# Side-chain replacements in a minibinder for a Corynebacterium GyrI-like protein

A helical tryptophan marks the binding site on this target, a GyrI-like domain-containing protein from Corynebacterium. The site combines nonpolar side chains with several acidic ones. All structures and binding effects described here come from computation, and none has been measured.

Target sequence: MSIVISKATVDPMTVVALTGVVPTYEDEPQLWDQMIPLVEGLTPAGDFLCGVIEHSEEYVAHNPKLSVFLPVVEDTQVEPPLELHHFPARECLVADILGPYNQITAAYEELQQYLEAHGLAHRTDGTLAAKSFSLYFNTPEQVDESELRTRVCMPLG

Starting binder, 66 residues: QSLSFVIMAILMAPYMYLQSGKLNEEERKALREILEAAREGPLTPEQREAAIKELEKIRKRIEAEQ

In silico complex, binder last:
Amino acid sequence: MSIVISKATVDPMTVVALTGVVPTYEDEPQLWDQMIPLVEGLTPAGDFLCGVIEHSEEYVAHNPKLSVFLPVVEDTQVEPPLELHHFPARECLVADILGPYNQITAAYEELQQYLEAHGLAHRTDGTLAAKSFSLYFNTPEQVDESELRTRVCMPLG
Amino acid sequence: QSLSFVIMAILMAPYMYLQSGKLNEEERKALREILEAAREGPLTPEQREAAIKELEKIRKRIEAEQ
């Protein structure tokens, strides 16, 4: 288990996303579940499997707004409820997590502490590109939980 | 290597549901069986359809209880 914090440029990406408000963070799988029939036939791209965008700047106990997303080739076409987004390269503070997903909450806390300690600021221009997000590089079906690789990214202002 | 998006969503949703406190025992058993089948090899079309139906049933039950 480990969390390693650094500054990184997150490369440009094109993603298809499904956005929703769910009753709690534990209800995130409802978005993944609903995404299944919508993404058949789309062409994947990029070097990560999937991700999640957190729309709130702070933890909310009820009704968090989340986007689940998948990296696709740049010329992909989608229809509602899917959204297509082209994100530019972004300077981020990132937490690279090795091990179980239950470390993600701690990673967010460590990122916030790092920002404060180093005089850095989260980007807050109101755009979707400014929101914090997670990237997943493997799955628990591919590897043991101790080898899961997740990156939590906080775009810098 | 990368999985198809359908397969990737089928894997993420059961795993995340099992990490939640939202499932009953019958649902937990059903989703564990889906994940075990996926570890054995690529799901057949019939297995994928069954997984999709189970996930939809679970989601609707959870939504009805909220």

The binder has three helices, and helix 1 supplies most of the interface. Its F5 and M8 lie against a nonpolar patch that includes target V39, L49, C50 and L70, while its M12 and A13 meet the tryptophan, target W32. Binder Y17 and R59 reach target D33, and binder Y15 hydrogen-bonds to target E145.

Each step alters the reference, meaning the best design so far, and is compared with it.

## 1. R59N

R59N is predicted to be harmful. In the reference, this helix 3 arginine lies against target Q30, D33 and Q34 and forms a salt bridge with D33. The variant has no reliably modelled binding position. Asparagine is shorter and neutral, so it probably cannot reproduce that pairing. R59 is retained.

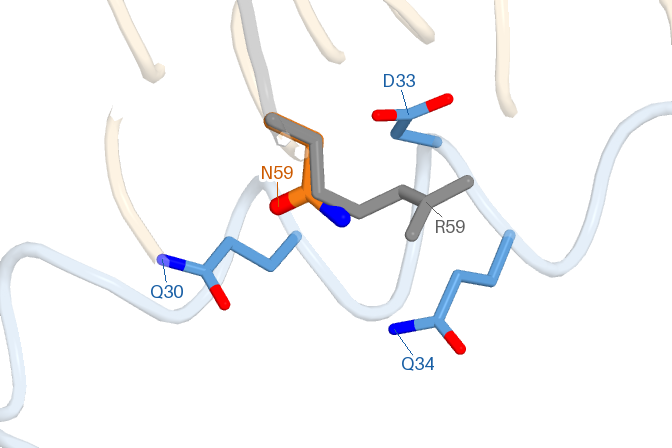
R59N, laid onto the earlier pose near target Q30, D33 and Q34, with the old side chain gray, the new one orange and target residues blue. The close-ups each come from a single predicted structure, whose polar contacts are dashed; the description keeps to bonds found in a majority of the models.

## 2. I62T

With I62T, the design ranks lower and is set aside. I62, in helix 3, only grazes target D27 and Q30, yet the threonine variant cannot be placed with confidence. Such light contacts explain little. The smaller, more polar side chain may weaken the binder's own packing.

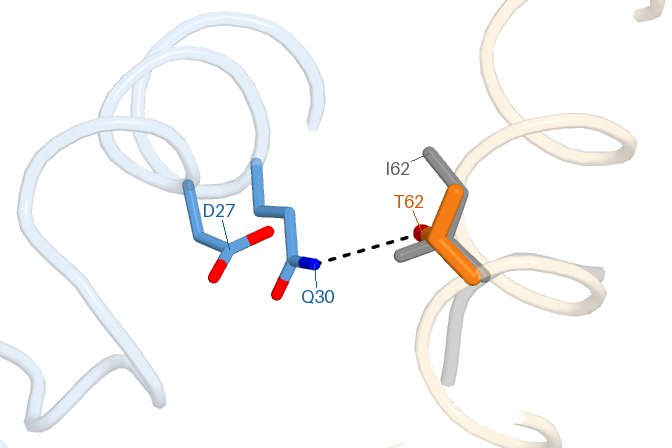
I62T beside target D27 and Q30.

## 3. L35F

The L35F variant is expected to be a weaker binder. L35 sits in helix 2 and just brushes target E141, and with phenylalanine the arrangement of the complex becomes uncertain. A bulky ring might crowd neighbouring side chains, although the contacts do not establish this. Leucine stays.

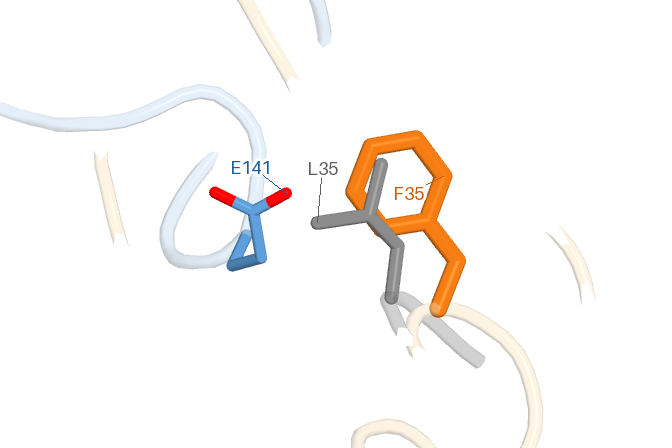
L35F, superimposed on the earlier pose, with target E141.

## 4. A9M

A9M is predicted to be harmless, with no clear benefit. In helix 1, alanine contacts target I36, and methionine extends this to W32. Meanwhile, binder I10 loses target I36, and binder A13 loses target W32 and D33. The flexible side chain appears to trade contacts with its neighbours. The reference is unchanged.

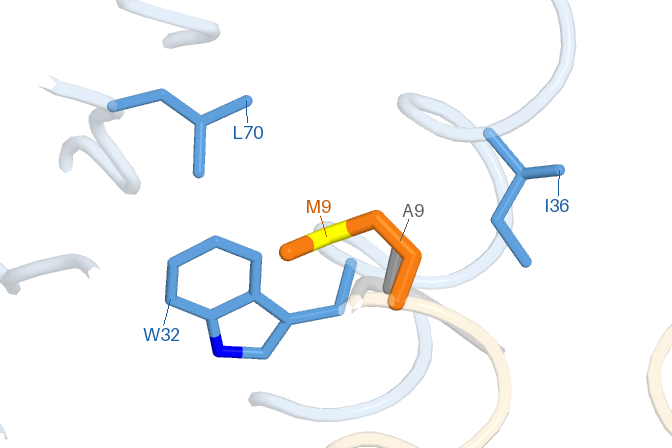
A9M among target W32, I36 and L70.

## 5. R59Y

Replacement R59Y ranks lower. The arginine's contacts with target Q30, D33 and Q34 again give way to an uncertain complex, so R59 remains. Tyrosine is much larger than asparagine, but neither is charged, which suggests that this position needs a positive partner for target D33.

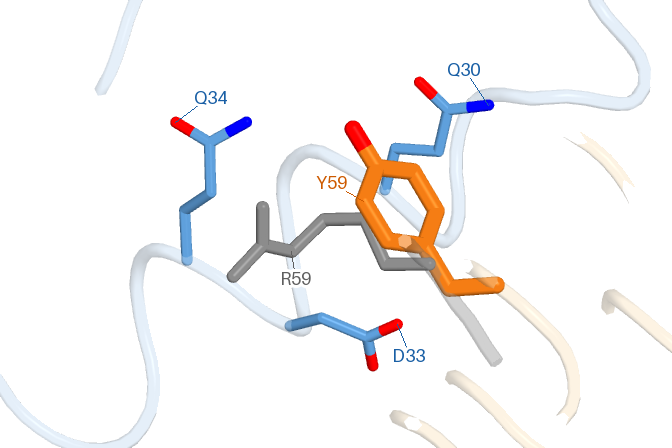
R59Y facing target Q30, D33 and Q34.

## 6. F5L

F5L is predicted to be helpful and is carried forward. Near the start of helix 1, phenylalanine contacts target V39, L42, T43, P44, L70 and V72. Leucine keeps these except T43 and V72. Binder V6 gains target V39 and binder M8 gains target T139, while binder M12 loses target Y136. A smaller nonpolar side chain may let the helix settle more comfortably on this patch.

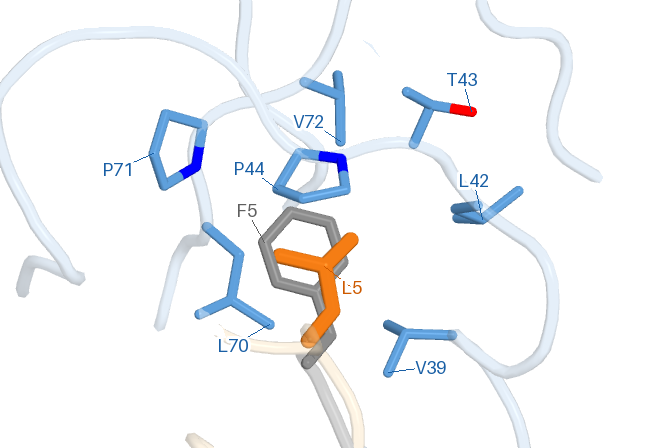
F5L with target V39, L42, T43, P44, L70, P71 and V72.

## 7. L11R and R48Q

Together, L11R and R48Q leave the ranking about level and are not adopted. Position 11, in helix 1, rests against target E141 as either leucine or arginine, with no salt bridge appearing. In helix 3, glutamine reduces R48's salt bridge with target E40 to a faint contact. Both replacements could be neutral, or their effects could cancel.

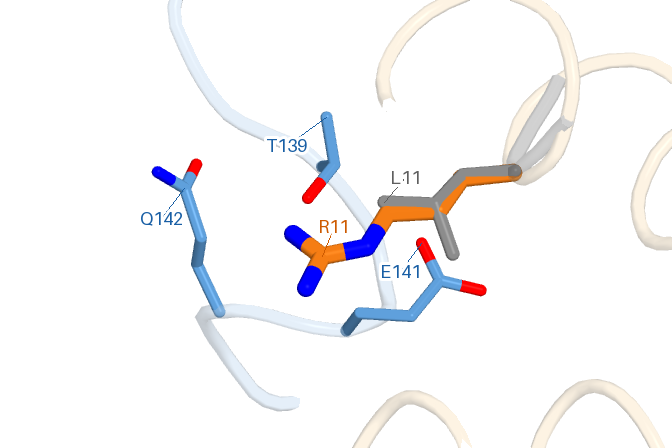
L11R near target T139, E141 and Q142.

## 8. A9Y

A weaker binder is expected from A9Y. Where alanine touches target I36, tyrosine reaches W32, M35, V39, C50 and L70 and hydrogen-bonds to the backbone of F69. Binder M12 and M16 gain target Y136 and W32, respectively. However, binder L5 and V6 lose target V39, and binder M8 loses target C50. The rigid ring may displace its neighbours at a greater cost than flexible methionine does. A9 is kept.

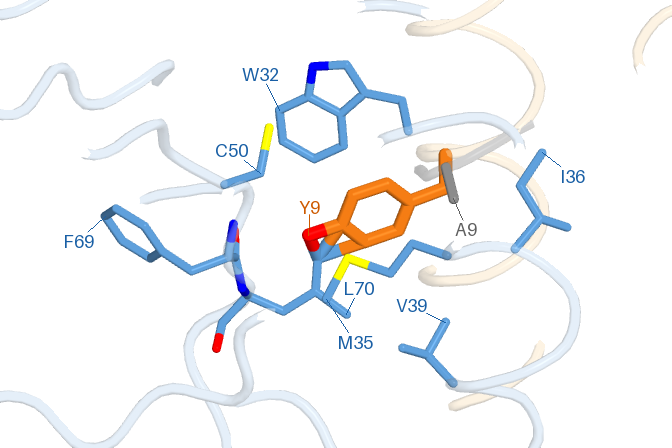
A9Y surrounded by target W32, M35, I36, V39, C50, F69 and L70.

## 9. Y17F and E36R

The combination of Y17F and E36R ranks far lower and is dropped. Y17, in helix 1, lies against target P29, Q30 and D33 and hydrogen-bonds to D33. E36, in helix 2, has no persistent target contact. No dependable complex emerges for the variant. Loss of the tyrosine hydroxyl is a plausible cause, but this step cannot separate the replacements.

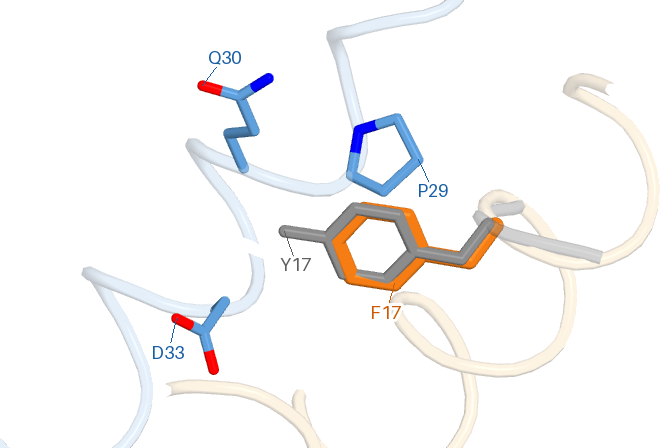
Y17F with target P29, Q30 and D33.

## 10. M8I

M8I ranks higher and becomes part of the reference. Both side chains reach from helix 1 to target L49 and C50, but isoleucine exchanges methionine's contact with T139 for one with L70. A compact, branched side chain probably suits this nonpolar strand surface, and it has less flexibility to lose on binding.

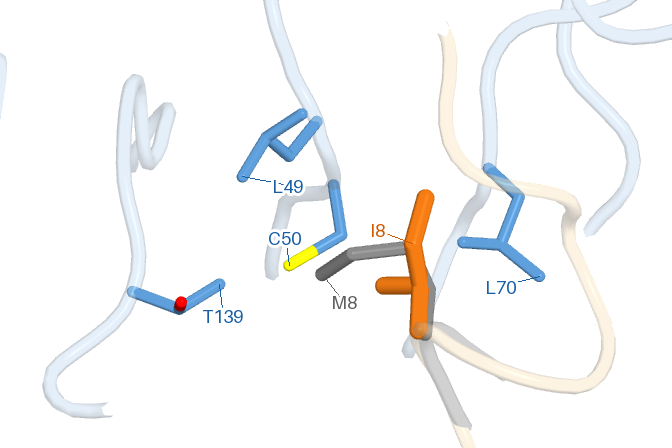
M8I against target L49, C50, L70 and T139.

## 11. Y17F

On its own, Y17F is predicted to be very harmful. Phenylalanine preserves the packing against target P29 and Q30 but cannot hydrogen-bond to D33. Because only the hydroxyl is removed, the result points to that bond as a major contribution. An acidic group left beside a nonpolar ring without its partner is likely to be costly. Y17 stays.

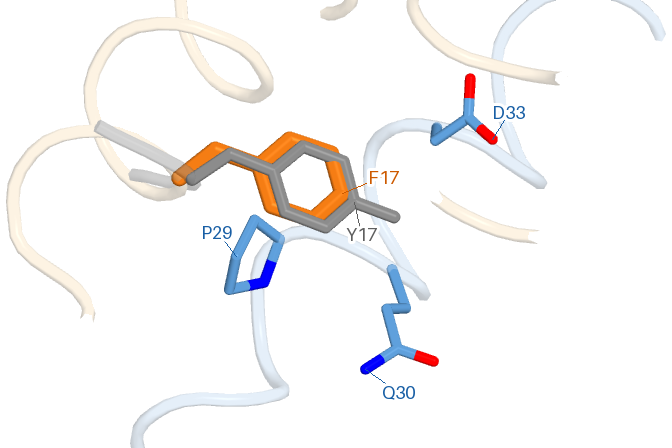
Y17F beside target P29, Q30 and D33.

## 12. R39A and E63V

Pairing R39A with E63V is expected to give a stronger binder, and both are kept. In helix 2, R39 hydrogen-bonds to the backbone of target P140 and lies against E141, whereas alanine only skims E141. Position 63, in helix 3, is in marginal contact with target Q30 before and after. These contacts do not account for the gain, and neither replacement can be credited separately.

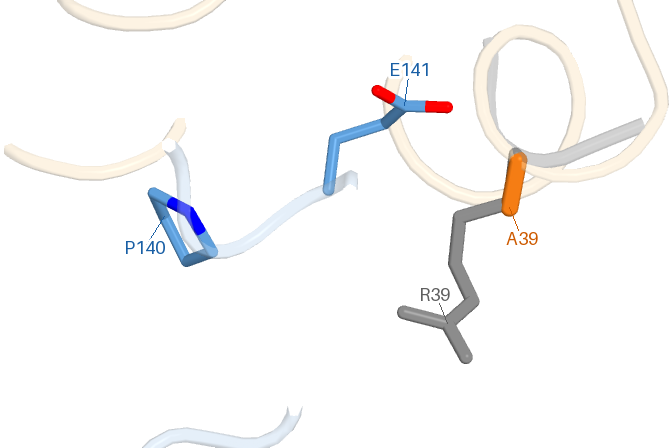
R39A near target P140 and E141.

## 13. Y17F

Applied to the updated reference, Y17F again ranks far lower. Tyrosine still contacts target P29, Q30 and D33 and bonds to D33, while the phenylalanine variant now lacks a trustworthy position on the target. The replacements at binder positions 39 and 63 evidently do not compensate for the missing hydroxyl, and tyrosine is retained.

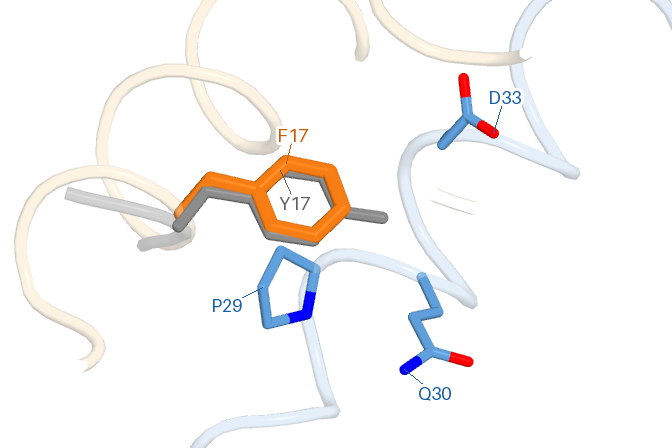
Y17F in the updated reference, with target P29, Q30 and D33.

## 14. G21A

The G21A variant is expected to be a much weaker binder. G21 lies in the loop after helix 1, lightly touching target E26, and alanine leaves the complex poorly defined. Glycine can adopt backbone angles that are unfavorable for other residues, so the turn may depend on it. The reference keeps G21.

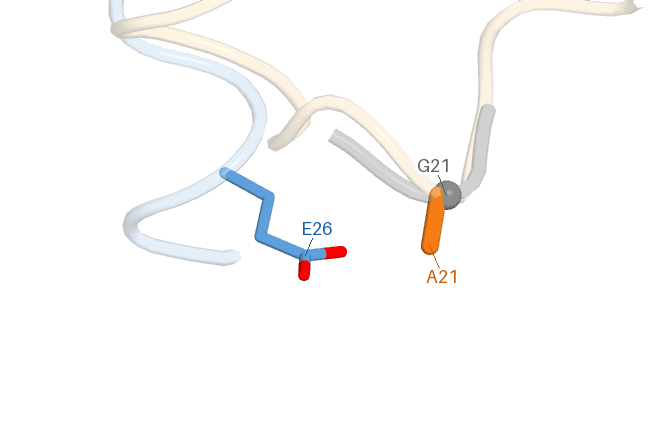
G21A, laid onto the earlier pose, near target E26.

## 15. L55V

L55V is predicted to be harmful. This helix 3 position packs against target D33 with either side chain, so the contacts offer no clear explanation. Valine is shorter and less favorable in helices, and it may give poorer support around the aspartate. L55 remains.

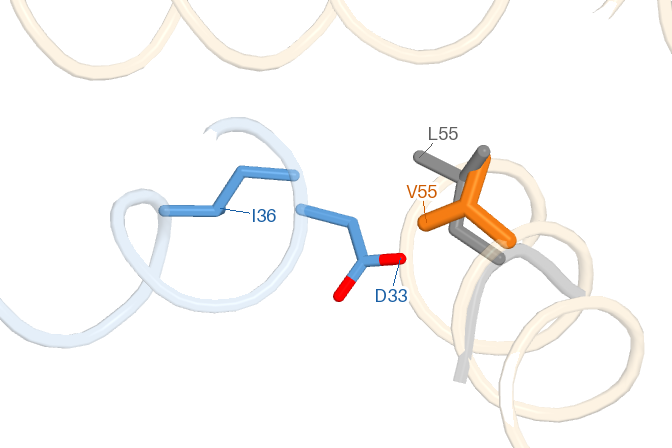
L55V with target D33 and I36.

## 16. Y17F and A39K

With Y17F and A39K together, the design ranks far lower, and neither is adopted. The reference has Y17 bonded to target D33 and A39 just reaching target E141, but the variant's placement is unreliable. Lysine near that glutamate provides no apparent rescue. Since Y17F alone causes a large drop, the separate effect of A39K is unknown.

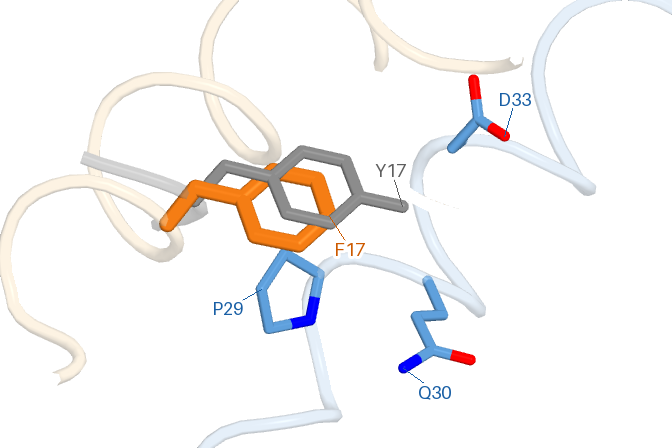
Y17F from the paired replacement, with target P29, Q30 and D33.

## 17. L31A and P45K

L31A and P45K are jointly predicted to be helpful, and both are retained. Neither position 31 in helix 2 nor position 45 in helix 3 has a lasting target contact, before or after. Elsewhere, binder L11 gains contact with target T139, and binder K22 gains a hydrogen bond to target T24. The benefit may be indirect, through a small adjustment of the fold, and cannot be assigned to either replacement.

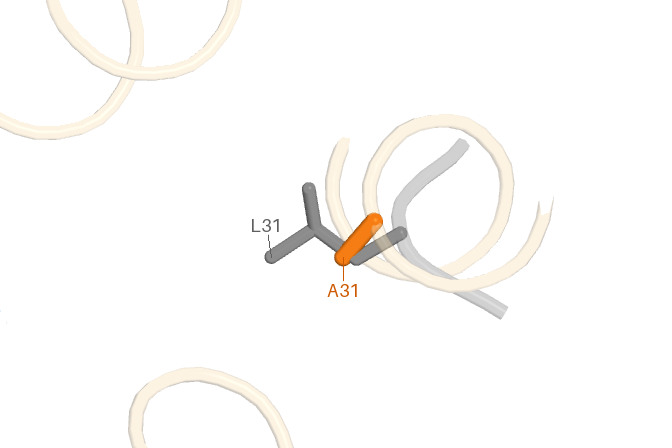
L31A, with no target residue close enough to be drawn.

## The resulting design

The best design comes from step 17 and carries F5L, M8I, L31A, R39A, P45K and E63V. It ranks far higher than the starting binder, and its interface is predicted with confidence.

Final sequence: QSLSLVIIAILMAPYMYLQSGKLNEEERKAAREILEAAAEGPLTKEQREAAIKELEKIRKRIVAEQ

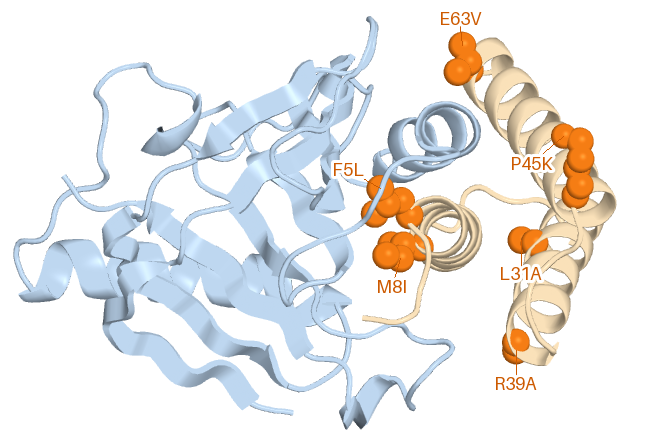
The whole final complex, with the target pale blue, the binder pale orange and side chains that differ from the start as orange spheres.

## What the predictions favor

The predictions favor a helix that covers the target's nonpolar patch with medium-sized aliphatic side chains: binder L5 against target V39, L42, P44 and L70, and binder I8 against target L49, C50 and L70. Binder position 9, facing target I36, accepts alanine or methionine, but tyrosine is disfavored despite its wider reach.

Target D33 calls for specific polar partners, namely the hydroxyl of binder Y17 and, apparently, the positive charge of binder R59. Phenylalanine at 17 and asparagine or tyrosine at 59 are best avoided. Binder M12 against target W32, Y15 bonded to target E145, M16 against target P29 and Y136, and K22 paired with target D27 also contribute to the modelled interface, although no step tests them.

At the margins, the predictions favor keeping binder G21, L35, L55 and I62, possibly because they maintain the shape that presents the interface. Added bulk or extra contacts do not by themselves improve predicted binding to this target.